Fitting a nanobody to a Streptomyces VOC domain protein

The target is a VOC domain-containing protein from Streptomyces, possibly shown here as a single domain of it.

Target sequence: MKQQPAPNAPSICPYLFYRDPAKGFAFLLEAFGLEKRTVHEVDGQVLNAQAGLGPYTVFVGQARTERKLQPASELPAVHAGVMMVVDDVDAHYRRAHQAGAVIEYEPRDMPYGLREYGARDLEGNLWFFASHLTS

Starting nanobody: QVQLVESGGGLVQAGGSLRLSCTASGYTSDIVLMAWYRQAPGKERELVAAIFDNGLTNYADSVKGRFTISRDNTKNTVSLQMDSLKPEDTAVYYCNAASLDRSRLSFVHFWGQGTQVTVSS

Predicted starting complex, target first:
């Protein structure tokens, strides 16, 4: 069983908006190895959900054009991304690549002490996954 | 269910070109990605190229710049244009579709029967 944070503990969580939250959520689980935490459905449609890895939580919400919340794939550019530290970035990369994630760059050692790769999810959101270098 | 039919394989000389096509039928409304995988004798099946329902694409490094995946505006047909073919591209090429199972929030993968591509020296 994975730990869940205390209800009132301070945290910062990415909140991503998908045209189809069910597809977006399922992709995060399959390609990026995130875990299902919560799913809120109304009339059989996923309205929002939470995916997690260890203490980290990502909120998945529905894109709402009338509120100017559009998925990355419908925008001319993305100016933000999600960075997650994972146990084995090379294994994580292989899983994501095999699942069809768009790879921005393969795992490489960065000058700031991480081994890191970049990818996009199925609606174009930018993700970075890394493991700490042991030196 | 989803059924996939591939076409376009064959024998070609190194440096030549082939175009593979794959058409999906059945319950296609929840397909989120279509892809080409390949498997050479004695090797594991590997991703070659993928295209999402929103048009985003992904390529294996070994084929980037030489292969192009595209889809028909009907969204049920994907093609793989293979240029500058090399003998190491010889493999059975399989079409794959990933479809969302909305009750489980997970993907179900459907596979074509495969089409042989042989690149001679």
């Amino acid at each position: 069983m994975k730990q869940q944070p205390a209800p009132n503990a301070p945290s910062i969580c990415p909140y991503l908006f998908y045209r189809d939250p069910a597809k977006g959520f399922a992709f995060l689980l399959e390609a990026f190895g995130l875990e299902k935490r919560t799913v809120h459905e109304v009339d059989g449609q996923v309205l929002n959900a939470q995916a997690g890895l260890g203490p980290y939580t990502v909120f998945v919400g529905q894109a709402r054009t009338e509120r100017k919340l559009q998925p990355a794939s419908e925008l001319p550019a993305v100016h933000a991304g999600v960075m997650m530290v994972v146990d084995d970035v090379d294994a994580h990369y292989r899983r994501a690549h095999q699942a069809g994630a768009v790879i921005e760059y393969e795992p490489r050692d960065m000058p700031y002490g991480l081994r890191e790769y970049g990818a996009r999810d199925l609606e174009g959101n930018l993700w970075f996954f890394a493991s700490h270098l042991t030196s | 269910q989803v059924q996939l039919v591939e076409s376009g394989g064959g024998l070609v000389q190194a440096g030549g070109s082939l175009r593979l096509s794959c058409t999906a039928s059945g319950y296609t409304s929840d397909i989120v990605l279509m892809a080409w995988y390949r498997q050479a004798p004695g090797k594991e099946r590997e991703l070659v190229a993928a295209i999402f329902d929103n048009g985003l694409t992904n390529y294996a490094d070994s084929v980037k710049g030489r292969f192009t995946i595209s889809r028909d505006n009907t969204k049920n047909t994907v093609s793989l244009q293979m240029d500058s073919l090399k003998p190491e591209d010889t493999a059975v090429y399989y079409c794959n579709a990933a479809s969302l199972d909305r009750s489980r929030l997970s993907f179900v993968h459907f596979w074509g029967q495969g089409t042989q591509v042989t690149v001679s020296s």

The site on the target takes in a helical stretch from Ala22 to Glu30, strand residues Val39 and Val46, a second helix ending at Gln98 and Ala99, and loop residues including Gly100, Ala101 and Leu122. Numbering runs sequentially along each chain and follows no antibody scheme. All structures and outcomes here are computed, with binding inferred from models of the complex and never measured. Each candidate makes one or more swaps in the nanobody and is compared with the parent sequence, meaning the best design up to that point.

What happens with Phe107→Leu in CDR3? The swap is predicted to improve binding. Phenylalanine lies against Ala26, Phe27 and Glu30 on the target's helix, and leucine keeps the same partners. A smaller hydrophobic side chain may fit this surface more comfortably. The binder's Arg102 also loses its proximity to the like-charged target Lys23. This candidate becomes the parent sequence.

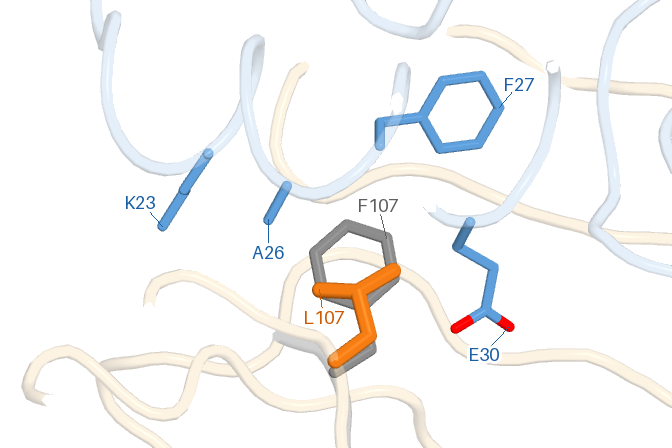
Phe107→Leu beside target Lys23, Ala26, Phe27 and Glu30, with the old side chain gray, the new one orange and the target's residues blue. Here and below, any dashes link polar atoms that lie close in one sampled model; the text counts only contacts that most of the models share.

How does Ser29→Asp in CDR1 fare? Predicted binding is essentially unchanged. Serine only grazes the target's Lys23, and aspartate does the same. Opposite charges could attract, but no salt bridge forms, perhaps because the position is too peripheral. The parent sequence stays.

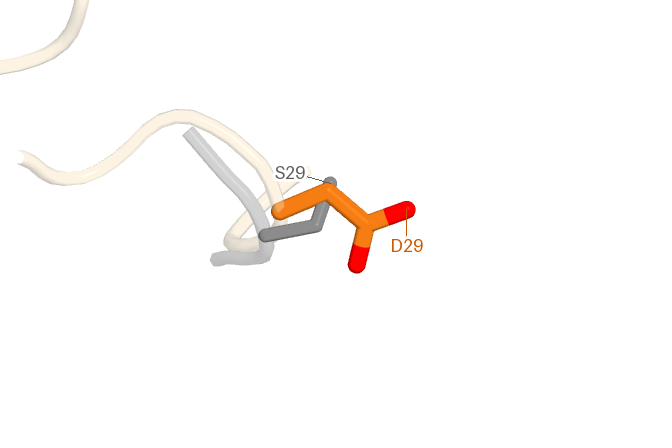
Ser29→Asp, with no target residue near enough to be drawn.

What does Leu100→Ile do in CDR3? It makes no appreciable difference to predicted binding. Leucine rests on the target's Ala22, while isoleucine meets both Ala22 and Lys23. Elsewhere, the binder's Asn58 trades a hydrogen bond to the target's Gly100 backbone for packing against Ala101, and binder Arg102 comes near target Lys23 again. These equally sized hydrophobic side chains seem interchangeable here, and leucine stays.

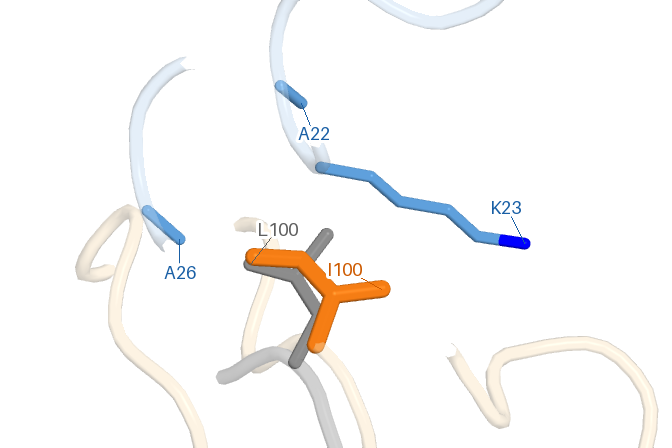
Leu100→Ile with target Ala22, Lys23 and Ala26.

What comes of pairing Ile31→Thr in CDR1 with Leu105→Pro in CDR3? Together they are predicted to impair binding severely. The candidate cannot be placed reliably on the target, so its contacts are unknown. In the parent sequence, Ile31 only brushes the target's Lys23, whereas Leu105 fills a hydrophobic patch formed by target Ala22, Phe25, Val39 and Val46. Proline has less reach and constrains the backbone, making it the likelier cause, though the pair does not prove that. Both swaps are dropped.

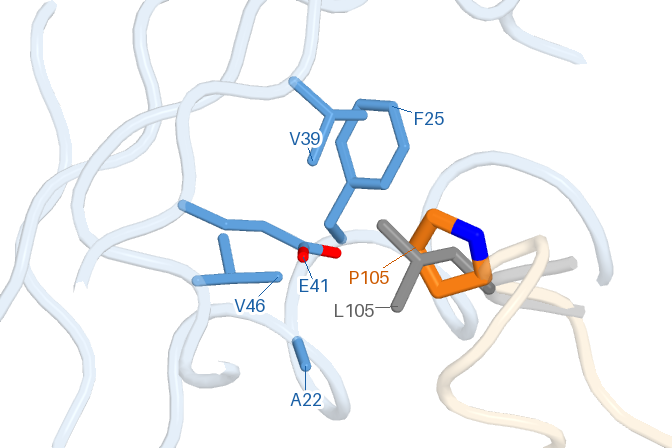
Leu105→Pro with target Ala22, Phe25, Val39, Glu41 and Val46.

And if CDR3 takes Ser103→Asp along with Leu107→Phe? This combination is predicted to impair binding. Position 103 has no lasting contact with the target as either serine or aspartate. Phenylalanine meets the same target Ala26, Phe27 and Glu30 as leucine, and binder Arg102 is again close to target Lys23. Since the first candidate favored leucine over phenylalanine on its own, the reversal probably accounts for at least some of the loss. Neither swap is kept.

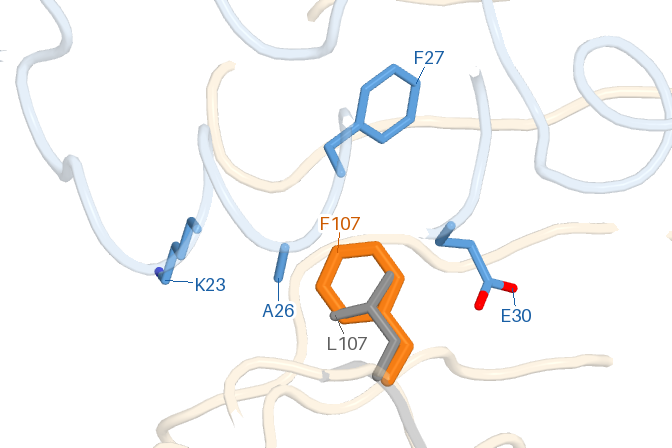
Leu107→Phe with target Lys23, Ala26, Phe27 and Glu30.

How does the same position respond to Leu107→Asn? The swap is predicted to impair binding greatly. Leucine's contacts with target Ala26, Phe27 and Glu30 give way to a model with no dependable binding arrangement. Asparagine is close to leucine in size but ends in a polar amide, which is costly to bury without hydrogen-bond partners. With phenylalanine tolerated and leucine preferred, this spot appears to need hydrophobic character first and a compact shape second. Leucine remains.

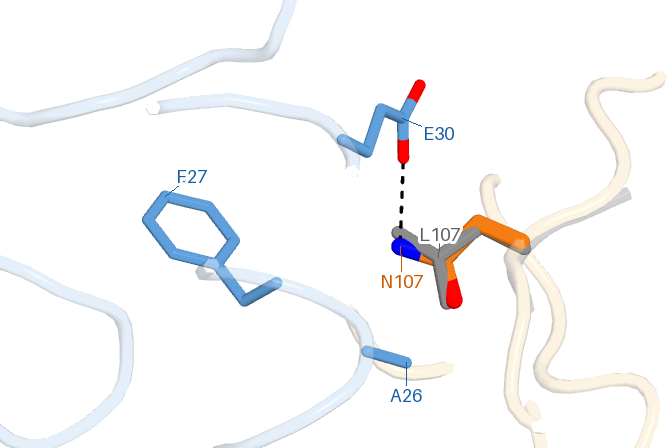
Leu107→Asn with target Ala26, Phe27 and Glu30.

What about Ser106→Gly, one step back along CDR3? Here the prediction is a large impairment of binding. The contacts do not explain it: both residues only skim the target's Ala26, and the binder even gains interactions elsewhere, including Val32 against target Leu122. One possibility is that glycine loosens the backbone between the binder's Leu105 and Leu107, making those side chains harder to hold in place. The swap is discarded.

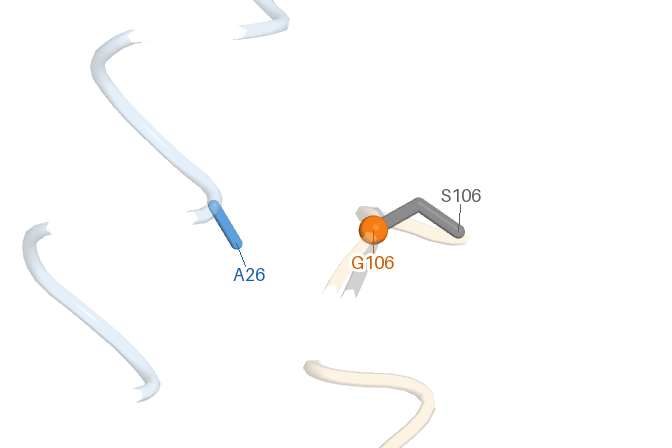
Ser106→Gly with target Ala26.

What is the effect of combining Ile31→Thr with Leu100→Ile? Binding is predicted to stay about level. Where Ile31 made a glancing contact with the target's Lys23, Thr31 forms a hydrogen bond to it that involves the backbone. Ile100 again touches Lys23 as well as target Ala22, and binder Arg102 again approaches Lys23. The parent sequence is retained. Threonine at 31 is tolerated in this setting, which strengthens the suspicion that Leu105→Pro caused the earlier collapse.

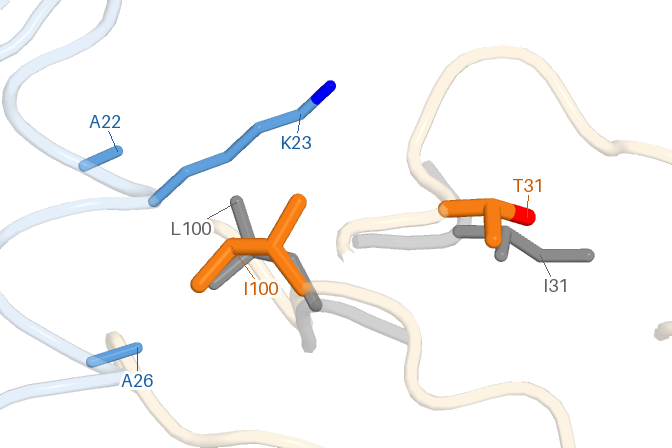
Leu100→Ile and Ile31→Thr with target Ala22, Lys23 and Ala26.

What follows from Asp53→Glu in CDR2? The models predict that it improves binding. Both acids form a salt bridge with the target's Lys23, so the gain comes without a new partner. Glutamate's extra methylene may let the charges meet with better geometry. The advantage holds even though binder Asn58 loses its hydrogen bond to the target's Gly100 backbone and binder Arg102 sits near Lys23. Glu53 joins Leu107 in the parent sequence.

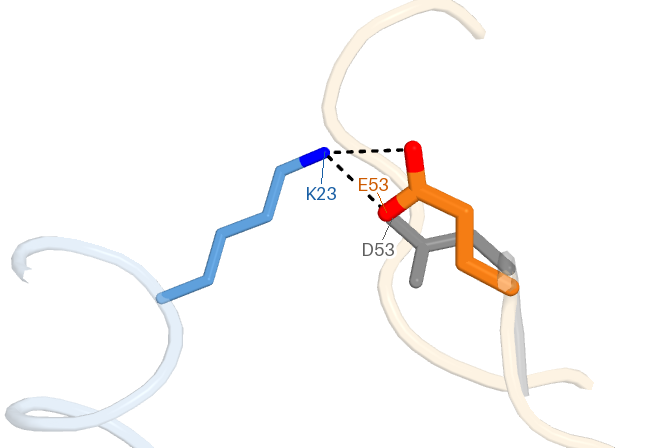
Asp53→Glu with target Lys23.

How does Leu56→Thr, also in CDR2, turn out? It is predicted to impair binding. Leucine lightly touches the target's Val102, Asp121, Leu122 and Gly124, while the shorter threonine reaches only Val102. The binder's nearby Asn54 also loses its hydrogen bond to the backbone of target Leu122. Gains elsewhere, including a restored bond from binder Asn58 to target Gly100, do not compensate. Leucine's bulk may help seat CDR2 against this target loop, and it stays.

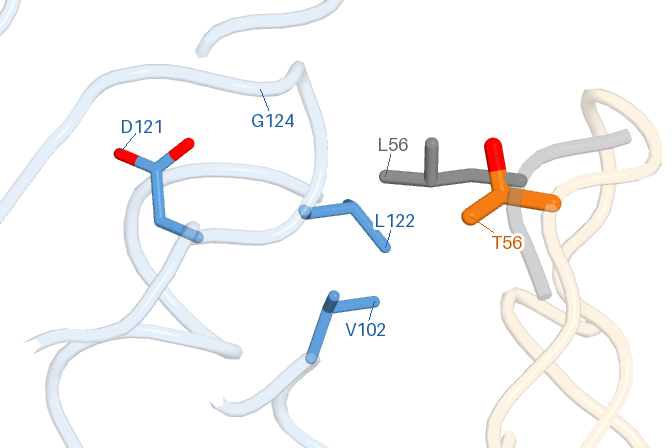
Leu56→Thr with target Val102, Asp121, Leu122 and Gly124.

What happens when Leu33→Lys in CDR1 accompanies Ser106→Thr in CDR3? The pair is predicted to improve binding. Leu33 has only slight contact with the target's Phe27 and Ala99, whereas lysine hydrogen-bonds to the Ala99 backbone. The end of a helix typically exposes carbonyl oxygens, which suit a positively charged donor. Thr106 keeps serine's light touch on target Ala26, adds one on Leu29, and may steady the loop through its branched side chain.

Elsewhere, binder Asn58 regains its bond to target Gly100, binder Leu47 leaves target His97, and binder Arg102 loses both its salt bridge with target Asp20 and its closeness to Lys23. Neither swap is tested alone, so the credit belongs to the pair, and both enter the parent sequence.

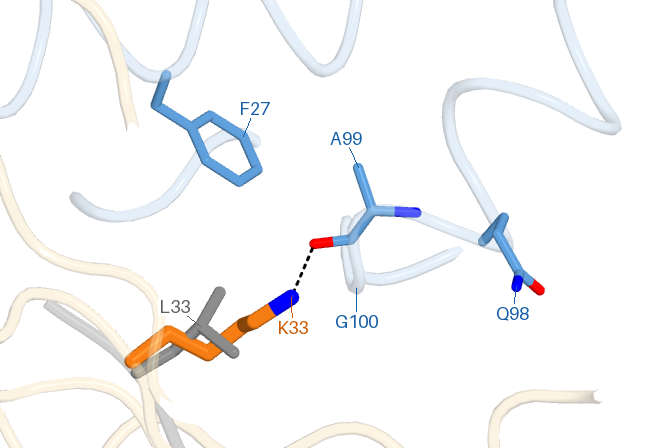
Leu33→Lys with target Phe27, Gln98, Ala99 and Gly100.

Where does Arg104→Lys in CDR3 lead? Predicted binding holds steady. Arginine and lysine both make only marginal contact with the target's Lys36. The swap preserves the positive charge at a position that seems to lie on the fringe of the interface, and the parent sequence keeps arginine.

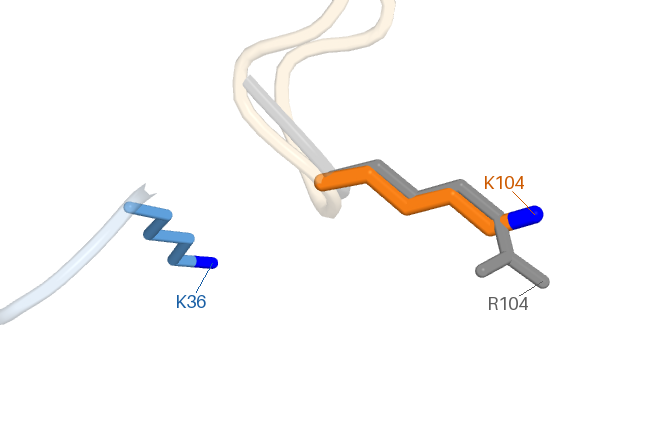
Arg104→Lys with target Lys36.

What results from Asn58→Tyr in CDR2 together with Leu107→Tyr in CDR3? These swaps are predicted to impair binding. The nanobody shifts on the target. Asn58 hydrogen-bonds to the backbone of target Gly100 and Ala101 and lies against Gly100 and Val102, but Tyr58 instead contacts His97 and Gln98, hydrogen-bonding to the latter. Tyr107 keeps target Ala26 and Glu30 but loses Phe27.

The binder's Lys33 and Tyr37 also lose their bonds to the backbone of target Ala99 and Gln98, respectively, and new contacts elsewhere do not make up the difference. The larger rings may be too bulky for the original fit, although their separate effects are unknown. Both are left behind.

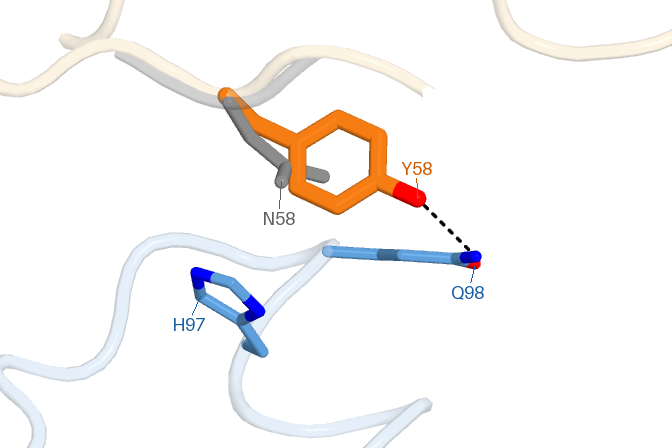
Asn58→Tyr with target His97 and Gln98, the old binder superimposed on the new pose.

How does His109→Asp in CDR3 play out? Impaired binding is the prediction. Histidine lies against the target's Glu30 and hydrogen-bonds to it. Aspartate loses those interactions and puts a negative charge beside another, so repulsion is a plausible contributor. The binder's Arg102 recovers its salt bridge with target Asp20, along with its proximity to Lys23, without rescuing the candidate. Histidine is retained.

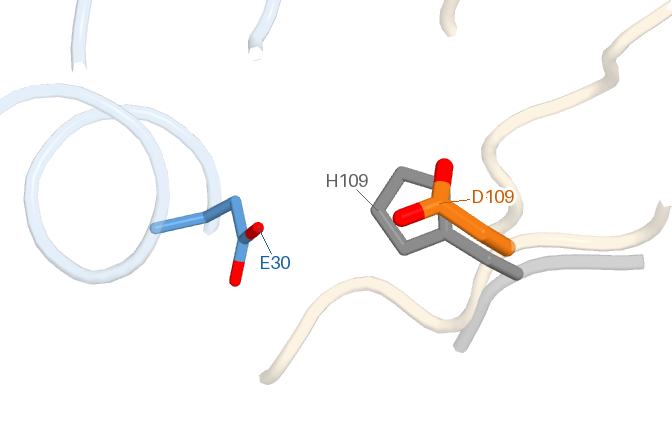
His109→Asp with target Glu30.

What do Ser29→Thr in CDR1 and Leu100→Arg in CDR3 do together? They are predicted to impair binding drastically. The modelling yields no trustworthy placement, so only the old contacts can be read. Ser29 is at the edge of the target's Lys23, while Leu100 nestles against Ala22 and Lys23. Arginine would bring a long, positive side chain into that spot beside a lysine. Because position 29 tolerated aspartate and position 100 tolerated the hydrophobic isoleucine, arginine is the stronger suspect, though it is not tested alone. Neither swap is adopted.

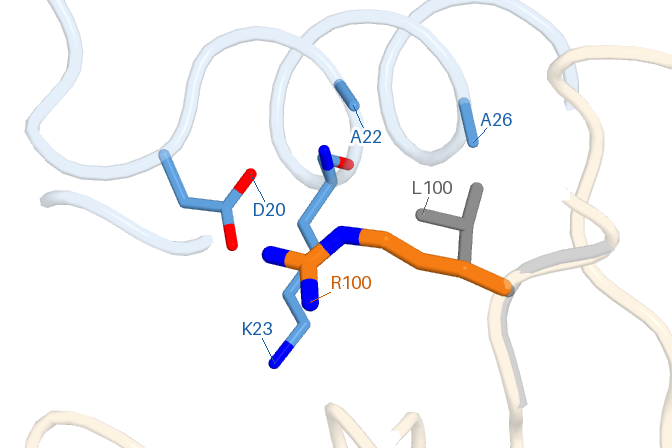
Leu100→Arg with target Asp20, Ala22, Lys23 and Ala26, the variant superimposed on the earlier design's pose.

The best design overall carries Leu33→Lys, Asp53→Glu, Ser106→Thr and Phe107→Leu. It is predicted to bind far better than the starting nanobody, and its interface is modelled with confidence.

Final nanobody: QVQLVESGGGLVQAGGSLRLSCTASGYTSDIVKMAWYRQAPGKERELVAAIFENGLTNYADSVKGRFTISRDNTKNTVSLQMDSLKPEDTAVYYCNAASLDRSRLTLVHFWGQGTQVTVSS

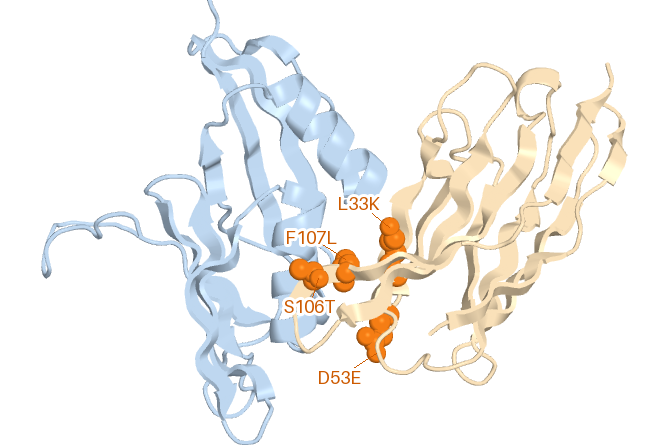
The whole final complex, with the target pale blue, the binder pale orange and the side chains that differ from the start as orange spheres.

Against this target, the predictions favor aliphatic side chains in CDR3: leucine or isoleucine at binder position 100 against target Ala22 and Lys23, leucine at 105 in the patch around Phe25, Val39 and Val46, and leucine at 107 against Ala26, Phe27 and Glu30. In CDR2, the models support keeping Leu56 by the loop around target Leu122. They also place binder Phe52 against target Phe27, Gly100 and Leu122, though no candidate varies it.

Around these hydrophobic contacts, the predictions favor matched polar partners: glutamate at binder position 53 for target Lys23, and histidine at 109 for target Glu30. The binder's Lys33, Tyr37, Asn54 and Asn58 supply hydrogen bonds to the target's backbone, with Lys33 supported only as a pair with Thr106. Binder positions 29, 31 and 104 appear tolerant of the modest changes that left predicted binding level.

The predictions argue against asparagine or an aromatic ring at binder position 107, glycine at 106, threonine at 56 and an acid at 109. On the less direct evidence of paired swaps, they also discourage proline at 105, arginine at 100 and tyrosine at 58.